# Fitting a nanobody to a DUF4279 domain

How can one binder suit a surface that mixes charges, aromatic rings and exposed backbone? This site on a DUF4279 domain-containing protein from Thermobacillus presents all three, across β-strands and adjoining loops. Covering nonpolar groups generally pays, but burying polar ones has a cost unless new partners replace their water.

The target sequence is: MGHAVDHAFFSGDASLIIRGETLDFDEITRSLNVEPARCLRKGGKVSVGGKKVSKDFWMYRVKMRGNDPVGSLMQLLKELEPNIGYIHHLSDSGYDVCLRMYYQSELGQIYFEMPNELQALIAKFKVRLEFSILSWGGAV

The starting nanobody is: QLQLVESGGGLVQAGGSLRLSCTASGSADVMGWFRQGPGKEREFVAVIDWVIYREYYVDSVKGRFTISRDNAKNTLYLQMNSLKSEDTAVYYCAAIKNRLGQNSYWGKGTRVTVSS

Predicted starting complex, target first:
């Protein structure tokens, strides 16, 4: 079995996130040629009753399908790869650029593997990688 | 450490609305709702994560349910509109206090019954 695509994960996505004091949302959207899932100005609220963001925030995401976090990240990166030079430019200019894996599981122990192709593709982006994996299985 | 108490469940006719509340004994970075229907496994309903600025819903409730929270009161809400018989379940509030901890905390649940 090449990777764990069973029921380990029930929800999540892979995202490109750009944060900075002043972002040009229209330029980022045009340059990456994807529609952001969320854009917030500094001081904007994330949700009802919500916390204010401390910097401008731009996010594009690919939702997980079939409980396959590897597939969602692979899809995100392949969609962004044609414009990887712009991503490098943002990082080199001092913007906070990261790839985030956000996934939820009911299991206490979580397993998946990253194929070599995925690892190689991640490395091309030269950005910070962030994991947020919520395990609900540690109930007390 | 962290106690969660749900309220607001009850009997409602299909098409109706209910608002569930969950009061926490302290702050939590992540709070959400799960439900377990008769003879079914527990399933995810919605989550709100304040650290990474995310809210997420299971597809079957999108557009009908709204998760929100009031941090000053340590209270999580689930506004449920256009209720269907399939929404009949015990609804559980759940939380992860901070993302460096490994524990999830769960309430005892509140029952929602949707009659036709």
């Amino acid at each position: 079995m090449g990777h764990a695509v069973d029921h380990a994960f029930f929800s999540g996505d892979a995202s490109l996130i750009i944060r900075g004091e002043t972002l040009d949302f229209d330029e980022i959207t045009r340059s990456l040629n994807v529609e952001p899932a969320r854009c917030l100005r500094k001081g904007g609220k994330v949700s009802v009753g919500g916390k204010k963001v401390s910097k401008d925030f731009w996010m594009y995401r690919v939702k997980m399908r079939g409980n396959d976090p590897v597939g969602s990240l692979m899809q995100l990166l392949k969609e962004l790869e044609p414009n990887i030079g712009y991503i490098h430019h943002l990082s080199d200019s001092g913007y906070d650029v990261c790839l985030r894996m956000y996934y939820q599981s009911e299991l206490g122990q979580i397993y998946f593997e990253m194929p070599n192709e995925l690892q190689a593709l991640i490395a091309k982006f030269k950005v910070r990688l962030e994991f947020s994996i919520l395990s609900w299985g540690g109930a007390v | 450490q962290l106690q969660l108490v749900e309220s607001g469940g009850g009997l409602v006719q299909a098409g109706g609305s209910l608002r569930l509340s969950c009061t926490a004994s302290g702050s939590a970075d992540v709070m959400g709702w799960f439900r377990q229907g008769p003879g079914k496994e527990r399933e995810f309903v919605a989550v709100i994560d304040w650290v990474i600025y995310r809210e997420y819903y299971v597809d079957s409730v999108k557009g009908r349910f709204t998760i929100s929270r009031d941090n000053a009161k340590n209270t999580l809400y689930l506004q449920m509109n256009s209720l269907k018989s399939e929404d009949t379940a015990v609804y559980y509030c759940a939380a992860i206090k901070n993302r460096l901890g490994q524990n999830s905390y769960w309430g005892k649940g509140t029952r929602v019954t949707v009659s036709s």

Every structure and every verdict on binding here comes from computation, not measurement. Residues are numbered sequentially along each chain, without an antibody numbering scheme. Substitutions are always in the binder, and each variant is built from and compared with the best design so far.

## Trp50Asp + Asn103Asp

Trp50 lies against the target loop at Gly49, Gly50 and Lys51, while Asn103 touches target Val140. Replacing both with aspartate leaves predicted binding about the same, so the starting design stays. Asp50 hydrogen-bonds to target Ser47, and Asp103 has no lasting partner. The new bond may offset the lost packing.

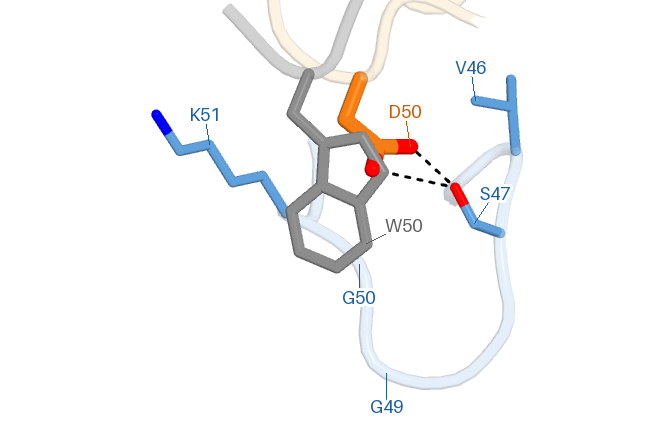
Trp50Asp beside target Ser47, Gly49, Gly50 and Lys51, with the old side chain gray, the new one orange and target residues blue. Here and below, any dashes link polar atoms that lie close in one sampled model; the text counts only contacts that most of the models share.

## Val47Ile + Arg54Asn + Ala95Thr

Val47 and Ala95 only graze the target. Arg54 forms a salt bridge with target Asp13 but sits near the target's positive Arg61 and Arg100. The variant is expected to make little difference and is set aside. Ile47 reaches target Trp136, while Asn54 and Thr95 make scant contact. Losing attraction and repulsion together at position 54 may even out.

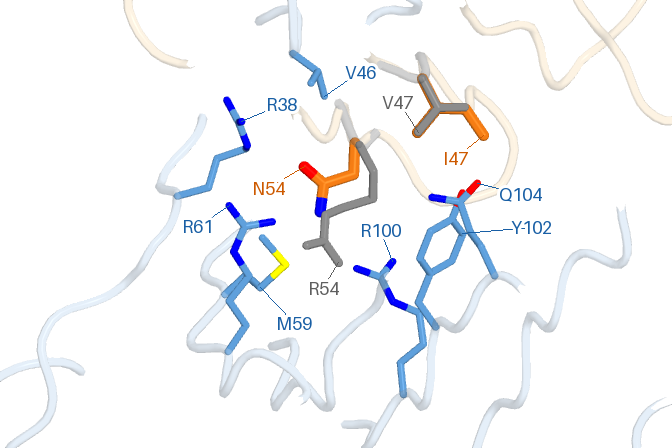
Arg54Asn and Val47Ile with target Arg38, Met59, Arg61, Arg100 and Gln104.

## Tyr53Leu + Arg54Ile + Ser104Phe

Tyr53 rests on target Val46, Lys51 and Val53, Arg54 pairs with target Asp13, and Ser104 hydrogen-bonds to the backbone of the target's Trp136 loop. These substitutions are predicted to destabilize the complex. Leu53 keeps only target Val46, Ile54 meets target Arg100 and Tyr102, and Phe104 leans on the loop without hydrogen bonds. The new packing probably cannot repay those losses.

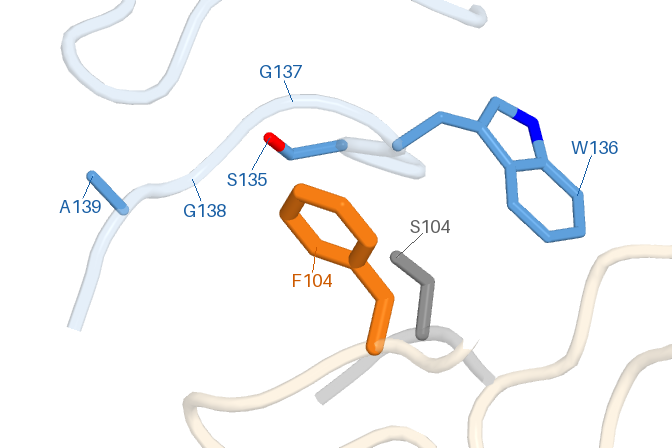
Ser104Phe beside target Ser135 through Ala139.

## Tyr53Lys + Glu55Thr

Tyr53 gives up its ring against the target's Val46 to Val53 loop, and Glu55, which brushes target Arg38 and Ser47, loses its charge. This is expected to hurt badly. No reliable bound arrangement emerges, so new contacts cannot be assigned. A more positive binder may be unwelcome near target Arg38 and Lys51.

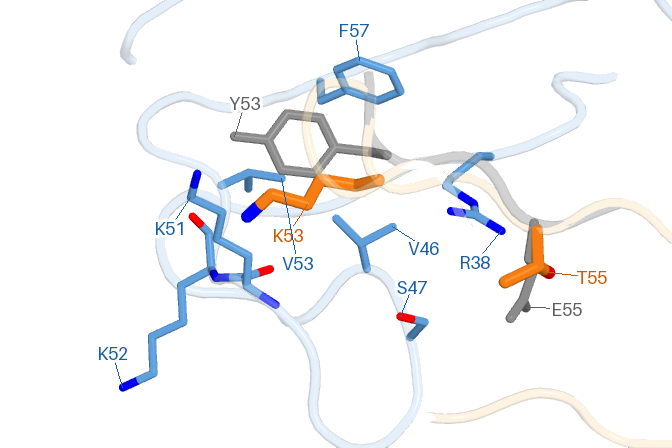
Tyr53Lys and Glu55Thr laid onto the earlier design's pose, near target Arg38, Val46 and Lys51.

## Ile96Asp + Ser104Lys

Ile96 covers target Leu134 and Trp136, and Ser104 bonds to the adjacent target backbone. The pair is predicted to destabilize the complex. The binder docks differently, with Asp96 hydrogen-bonding to target Tyr102 and Lys104 to the backbone of target Ser135. Both charged residues lie against target Leu134, probably a costly setting for them.

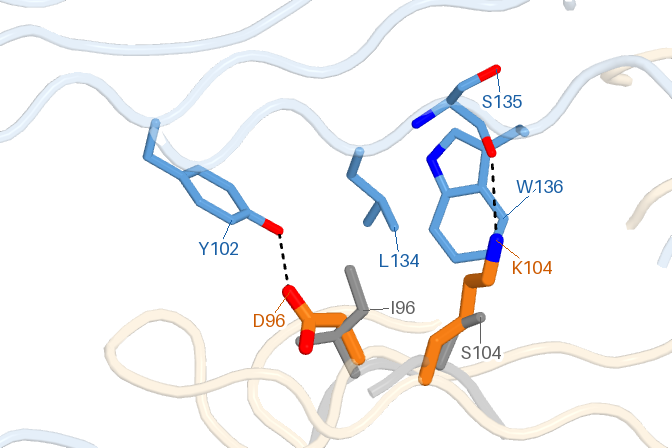
Ser104Lys and Ile96Asp with target Tyr102, Leu134, Ser135 and Trp136, the old binder laid onto the new pose.

## Val47Lys + Tyr53Glu

Val47 skims target Tyr102, Gln104 and Trp136, while Tyr53 lies on target Val46, Lys51 and Val53. Charging both positions is expected to hurt severely, and the binder cannot be placed with confidence. Either losing the ring or burying a lysine could be responsible.

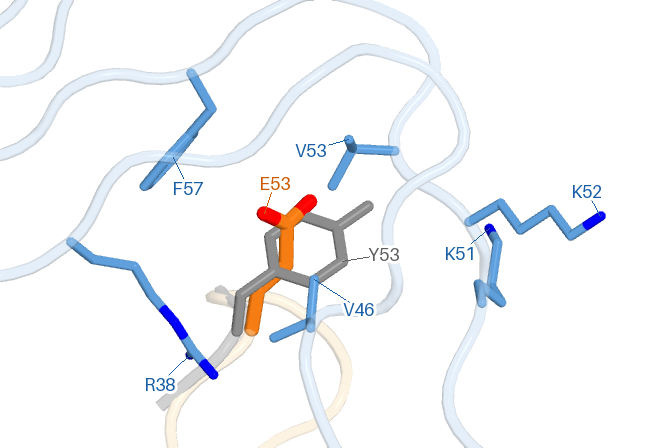
Tyr53Glu near target Arg38, Val46, Lys51 and Val53.

## Arg54Ile + Arg99Lys

Arg54 sits among target Asp13, Arg61 and Arg100, whereas Arg99 has no consistent partner. Predicted stability hardly moves, and the starting design remains the best so far. Ile54 settles against target Arg100 and Tyr102. As with asparagine, the result suggests that the salt bridge at position 54 is dispensable.

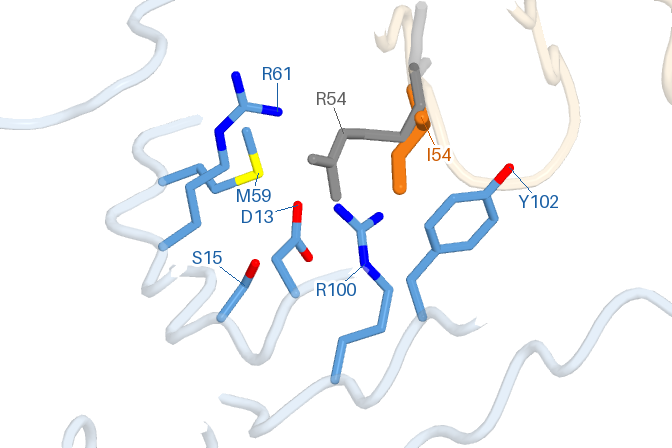
Arg54Ile among target Asp13, Arg61, Arg100 and Tyr102.

## Trp50Asp + Arg54Met

Trp50 covers target Gly49 to Lys51, and Arg54 faces both opposite and like charges. Together these substitutions are predicted to stabilize the complex, and both are carried forward. Asp50 bonds to target Ser47, and Met54 nestles against target Arg38, Met59 and Arg61. A flexible, neutral chain can plausibly follow the arginines' hydrocarbon stems without repulsion, although neither substitution is tested alone.

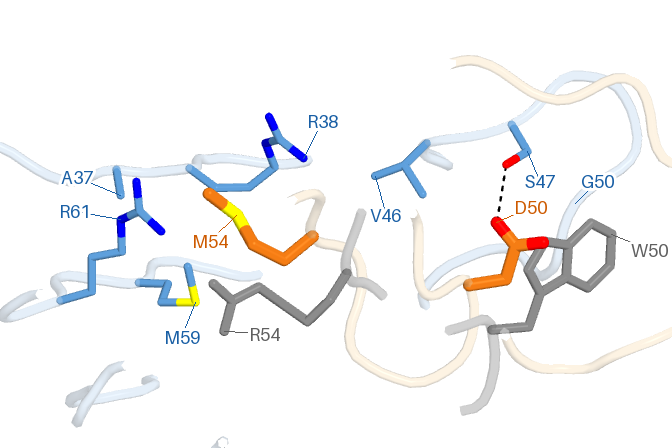
Arg54Met and Trp50Asp with target Arg38, Ser47, Met59 and Arg61.

## Tyr53Trp + Ala95Trp

Tyr53 now fits among target Leu40, Lys51, Lys52, Val53 and Phe57, hydrogen-bonding to the Lys52 backbone. Ala95 grazes target Trp136. Enlarging both is expected to hurt greatly. Trp53 lacks the Lys52 bond, Trp95 finds no steady partner, and the binder shifts, pulling its Val30 off target Leu134 and Trp136. Either ring may be too bulky.

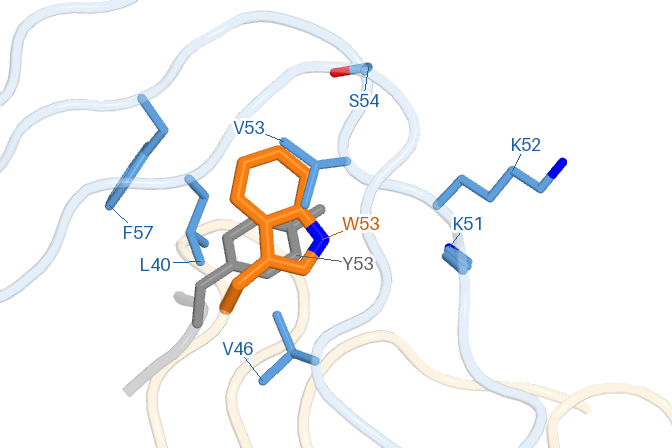
Tyr53Trp among target Leu40, Val46, Lys52, Val53 and Phe57.

## Val51Lys + Ile52Val

Val51 scarcely reaches target Lys51. Ile52 contacts target Arg100 and Tyr102, with a backbone hydrogen bond to the arginine. This variant is expected to help and becomes the best design so far. Val52 preserves the same interactions and binder Lys51 gains no firm partner, so the contacts do not explain the gain.

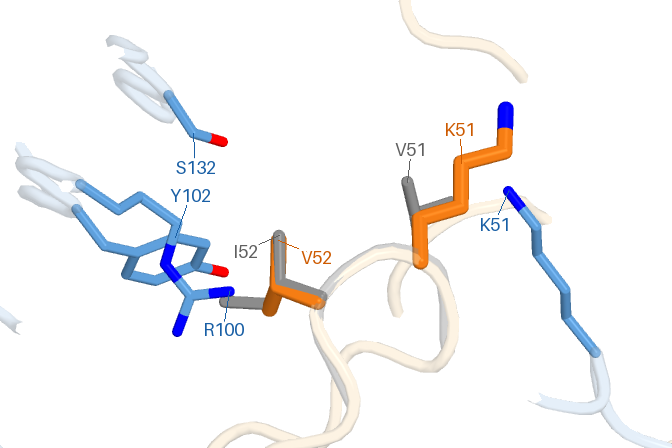
Ile52Val and Val51Lys with target Lys51, Arg100, Tyr102 and Ser132.

## Val47Ser + Glu55Asp + Gly101Lys

Val47 lightly touches target Gln104 and Trp136, Glu55 now forms a salt bridge with target Arg38, and Gly101 has no regular contact. The combination is predicted to stabilize the complex and is kept. Binder Ser47 hydrogen-bonds to target Gln104, Asp55 retains the bridge, and Lys101 stays unengaged. The new bond is a plausible cause, though its effect is not isolated.

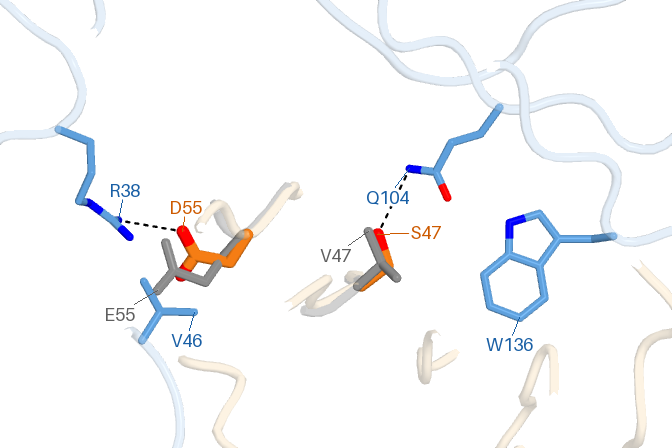
Glu55Asp and Val47Ser with target Arg38, Val46, Gln104 and Trp136.

## Val52Asp + Asp55Ile

Val52 lies against target Arg100 and Tyr102, and Asp55 pairs with target Arg38. Moving the negative charge from position 55 to 52 is expected to hurt. Asp52 gains a salt bridge to target Arg100 and a hydrogen bond to target Ser132, while Ile55 touches target Val46. These gains may not cover the cost of dehydrating Asp52 and abandoning target Arg38.

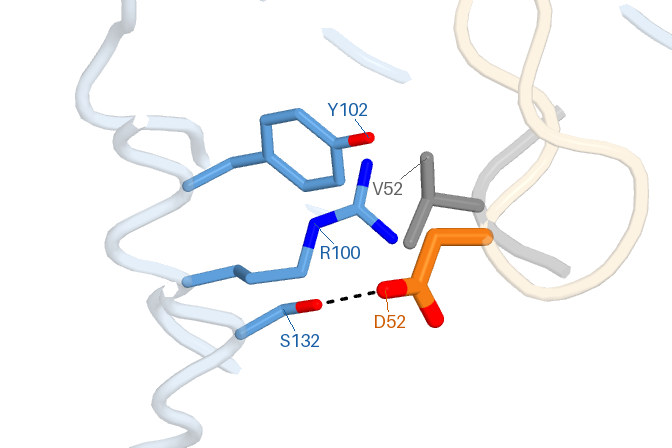
Val52Asp beside target Arg100, Tyr102 and Ser132.

## Ser47Val + Asp50Trp + Asp55Glu

Binder Ser47, Asp50 and Asp55 engage target Gln104, Ser47 and Arg38, respectively. Restoring their starting identities is predicted to destabilize the complex. Glu55 keeps the salt bridge and Trp50 lies on target Gly50 and Lys51, but the hydrogen bonds at positions 47 and 50 vanish, as does binder Tyr53's bond to target Lys52. Those polar links seem worth more than the regained packing.

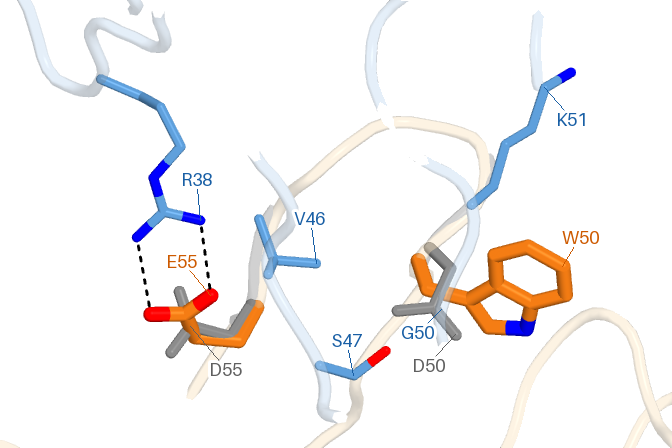
Asp50Trp and Asp55Glu with target Arg38, Ser47, Gly50 and Lys51.

## Tyr56Pro + Ser104Gly

Tyr56 covers target Gly12, Asp13 and Tyr102 and hydrogen-bonds to the aspartate. Ser104 bonds to the backbone of target Trp136 and Gly137. Strong destabilization is predicted. Neither replacement holds the target appreciably, and binder Asp50 and Val52 lose hydrogen bonds too. Beyond removing a ring, proline may distort the binder's strand.

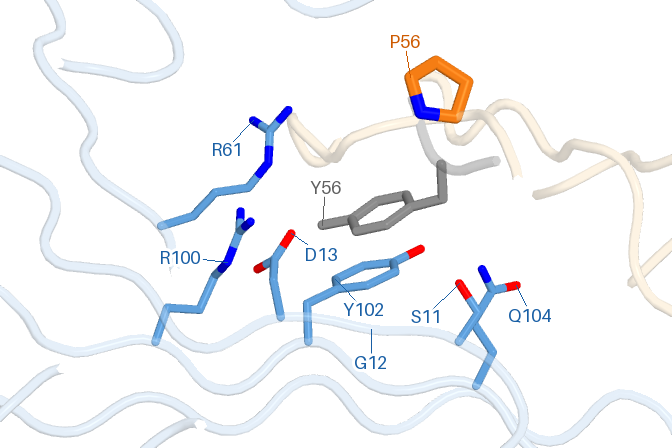
Tyr56Pro near target Gly12, Asp13 and Tyr102.

## Ser47Val + Lys51Val

Binder Ser47 bonds to target Gln104, while binder Lys51 only brushes the target's own Lys51. Returning both to valine is expected to hurt. Neither valine makes more than glancing contact. The lost Gln104 bond again offers an explanation, though position 51 may contribute.

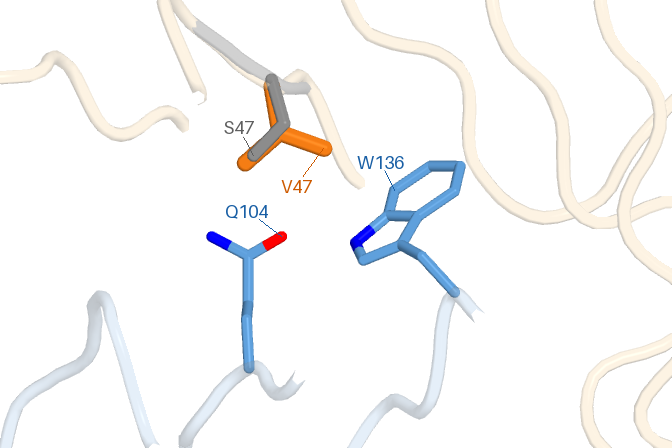
Ser47Val beside target Gln104 and Trp136.

## Val52Ile + Tyr56Thr + Ala95Asp

Val52 contacts target Arg100 and Tyr102, Tyr56 bonds to target Asp13, and Ala95 skims target Trp136. The three substitutions are predicted to destabilize the complex greatly. Ile52 keeps its packing but loses the backbone bond, while Thr56 and Asp95 hardly reach the target. Since earlier designs accommodate Ile52, the missing ring or the new charge is the likelier cause.

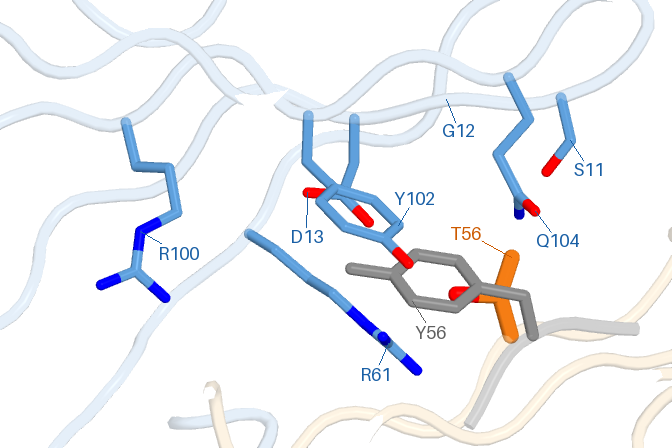
Tyr56Thr near target Ser11, Gly12, Asp13 and Tyr102.

## Tyr56Arg + Gln102Thr

Tyr56 spans target Gly12, Asp13 and Tyr102. Gln102 rests on target Leu134 and bonds to the backbone of target Ile133 and Ser135. Replacing them is expected to hurt. Arg56 forms a salt bridge with target Asp13 and still touches target Tyr102, but approaches target Arg61. That repulsion, or the shorter Thr102's loss of backbone partners, may outweigh the bridge.

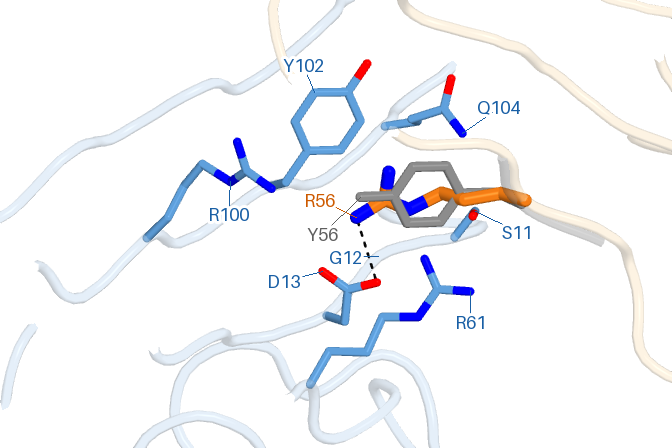
Tyr56Arg among target Asp13, Arg61 and Tyr102.

## Asp50Trp + Met54Glu + Asn98Asp

Asp50 bonds to target Ser47, Met54 lies against target Arg38, Met59 and Arg61, and Asn98 has no stable contact. This variant is predicted to destabilize the complex. Glu54 bridges to both arginines, but Trp50 makes little contact, Asp98 has no steady partner, and binder Tyr53 loses target Arg38 and Leu40. Charge pairing apparently fails to compensate for the poorer fit.

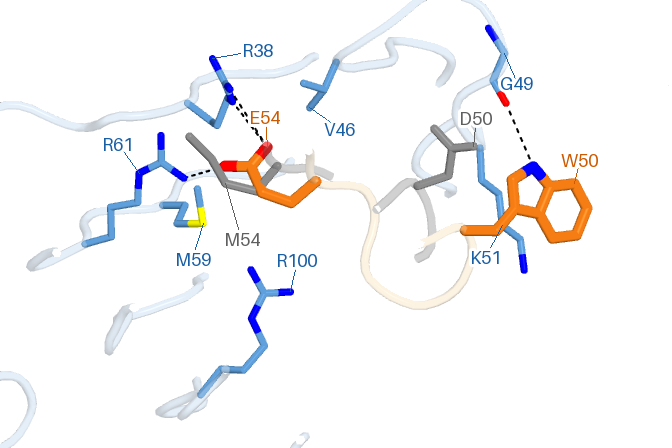
Met54Glu and Asp50Trp with target Arg38, Gly49, Lys51, Met59 and Arg61.

## The final design

The best design overall carries Val47Ser + Trp50Asp + Val51Lys + Ile52Val + Arg54Met + Glu55Asp + Gly101Lys. It is predicted to form a far more stable complex than the starting nanobody, and its interface is modelled with confidence.

Its sequence is: QLQLVESGGGLVQAGGSLRLSCTASGSADVMGWFRQGPGKEREFVASIDDKVYMDYYVDSVKGRFTISRDNAKNTLYLQMNSLKSEDTAVYYCAAIKNRLKQNSYWGKGTRVTVSS

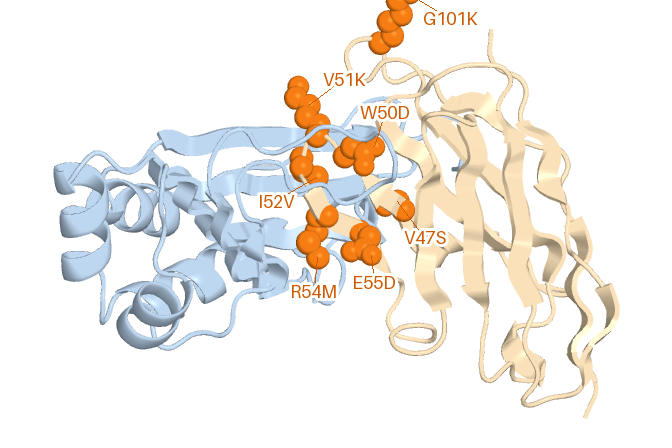
The whole final complex, with the target pale blue, the binder pale orange and side chains that differ from the start as orange spheres.

## What this target wants from a binder

The predictions favor tyrosine at binder positions 53 and 56, each combining packing with a hydrogen bond: the first near target Leu40, Lys52 and Phe57, the second at target Asp13 and Tyr102. Every variant replacing either fares worse, though always alongside other substitutions. The favored design also keeps nonpolar cover over target Phe10, Leu134 and Trp136, supplied by binder Val30, Phe34, Phe44, Ala94 and Ile96.

Around these patches, the models prefer compact polar side chains with definite partners: serine at 47 for target Gln104, aspartate at 50 for target Ser47, an acid at 55 for target Arg38, and serine at 104 for the backbone of the target's Trp136 loop. Binder Gln102 reaches the neighboring target backbone. Against the target's arginines, the best design uses neutral valine at 52 and methionine at 54.

The predictions argue against combinations that put charge at 53, 96 or 104, bulk or charge at 95, or proline at 56. They also discourage pursuing salt bridges for their own sake, since variants that add them at 52, 54 or 56 while giving up other contacts are all expected to bind less well.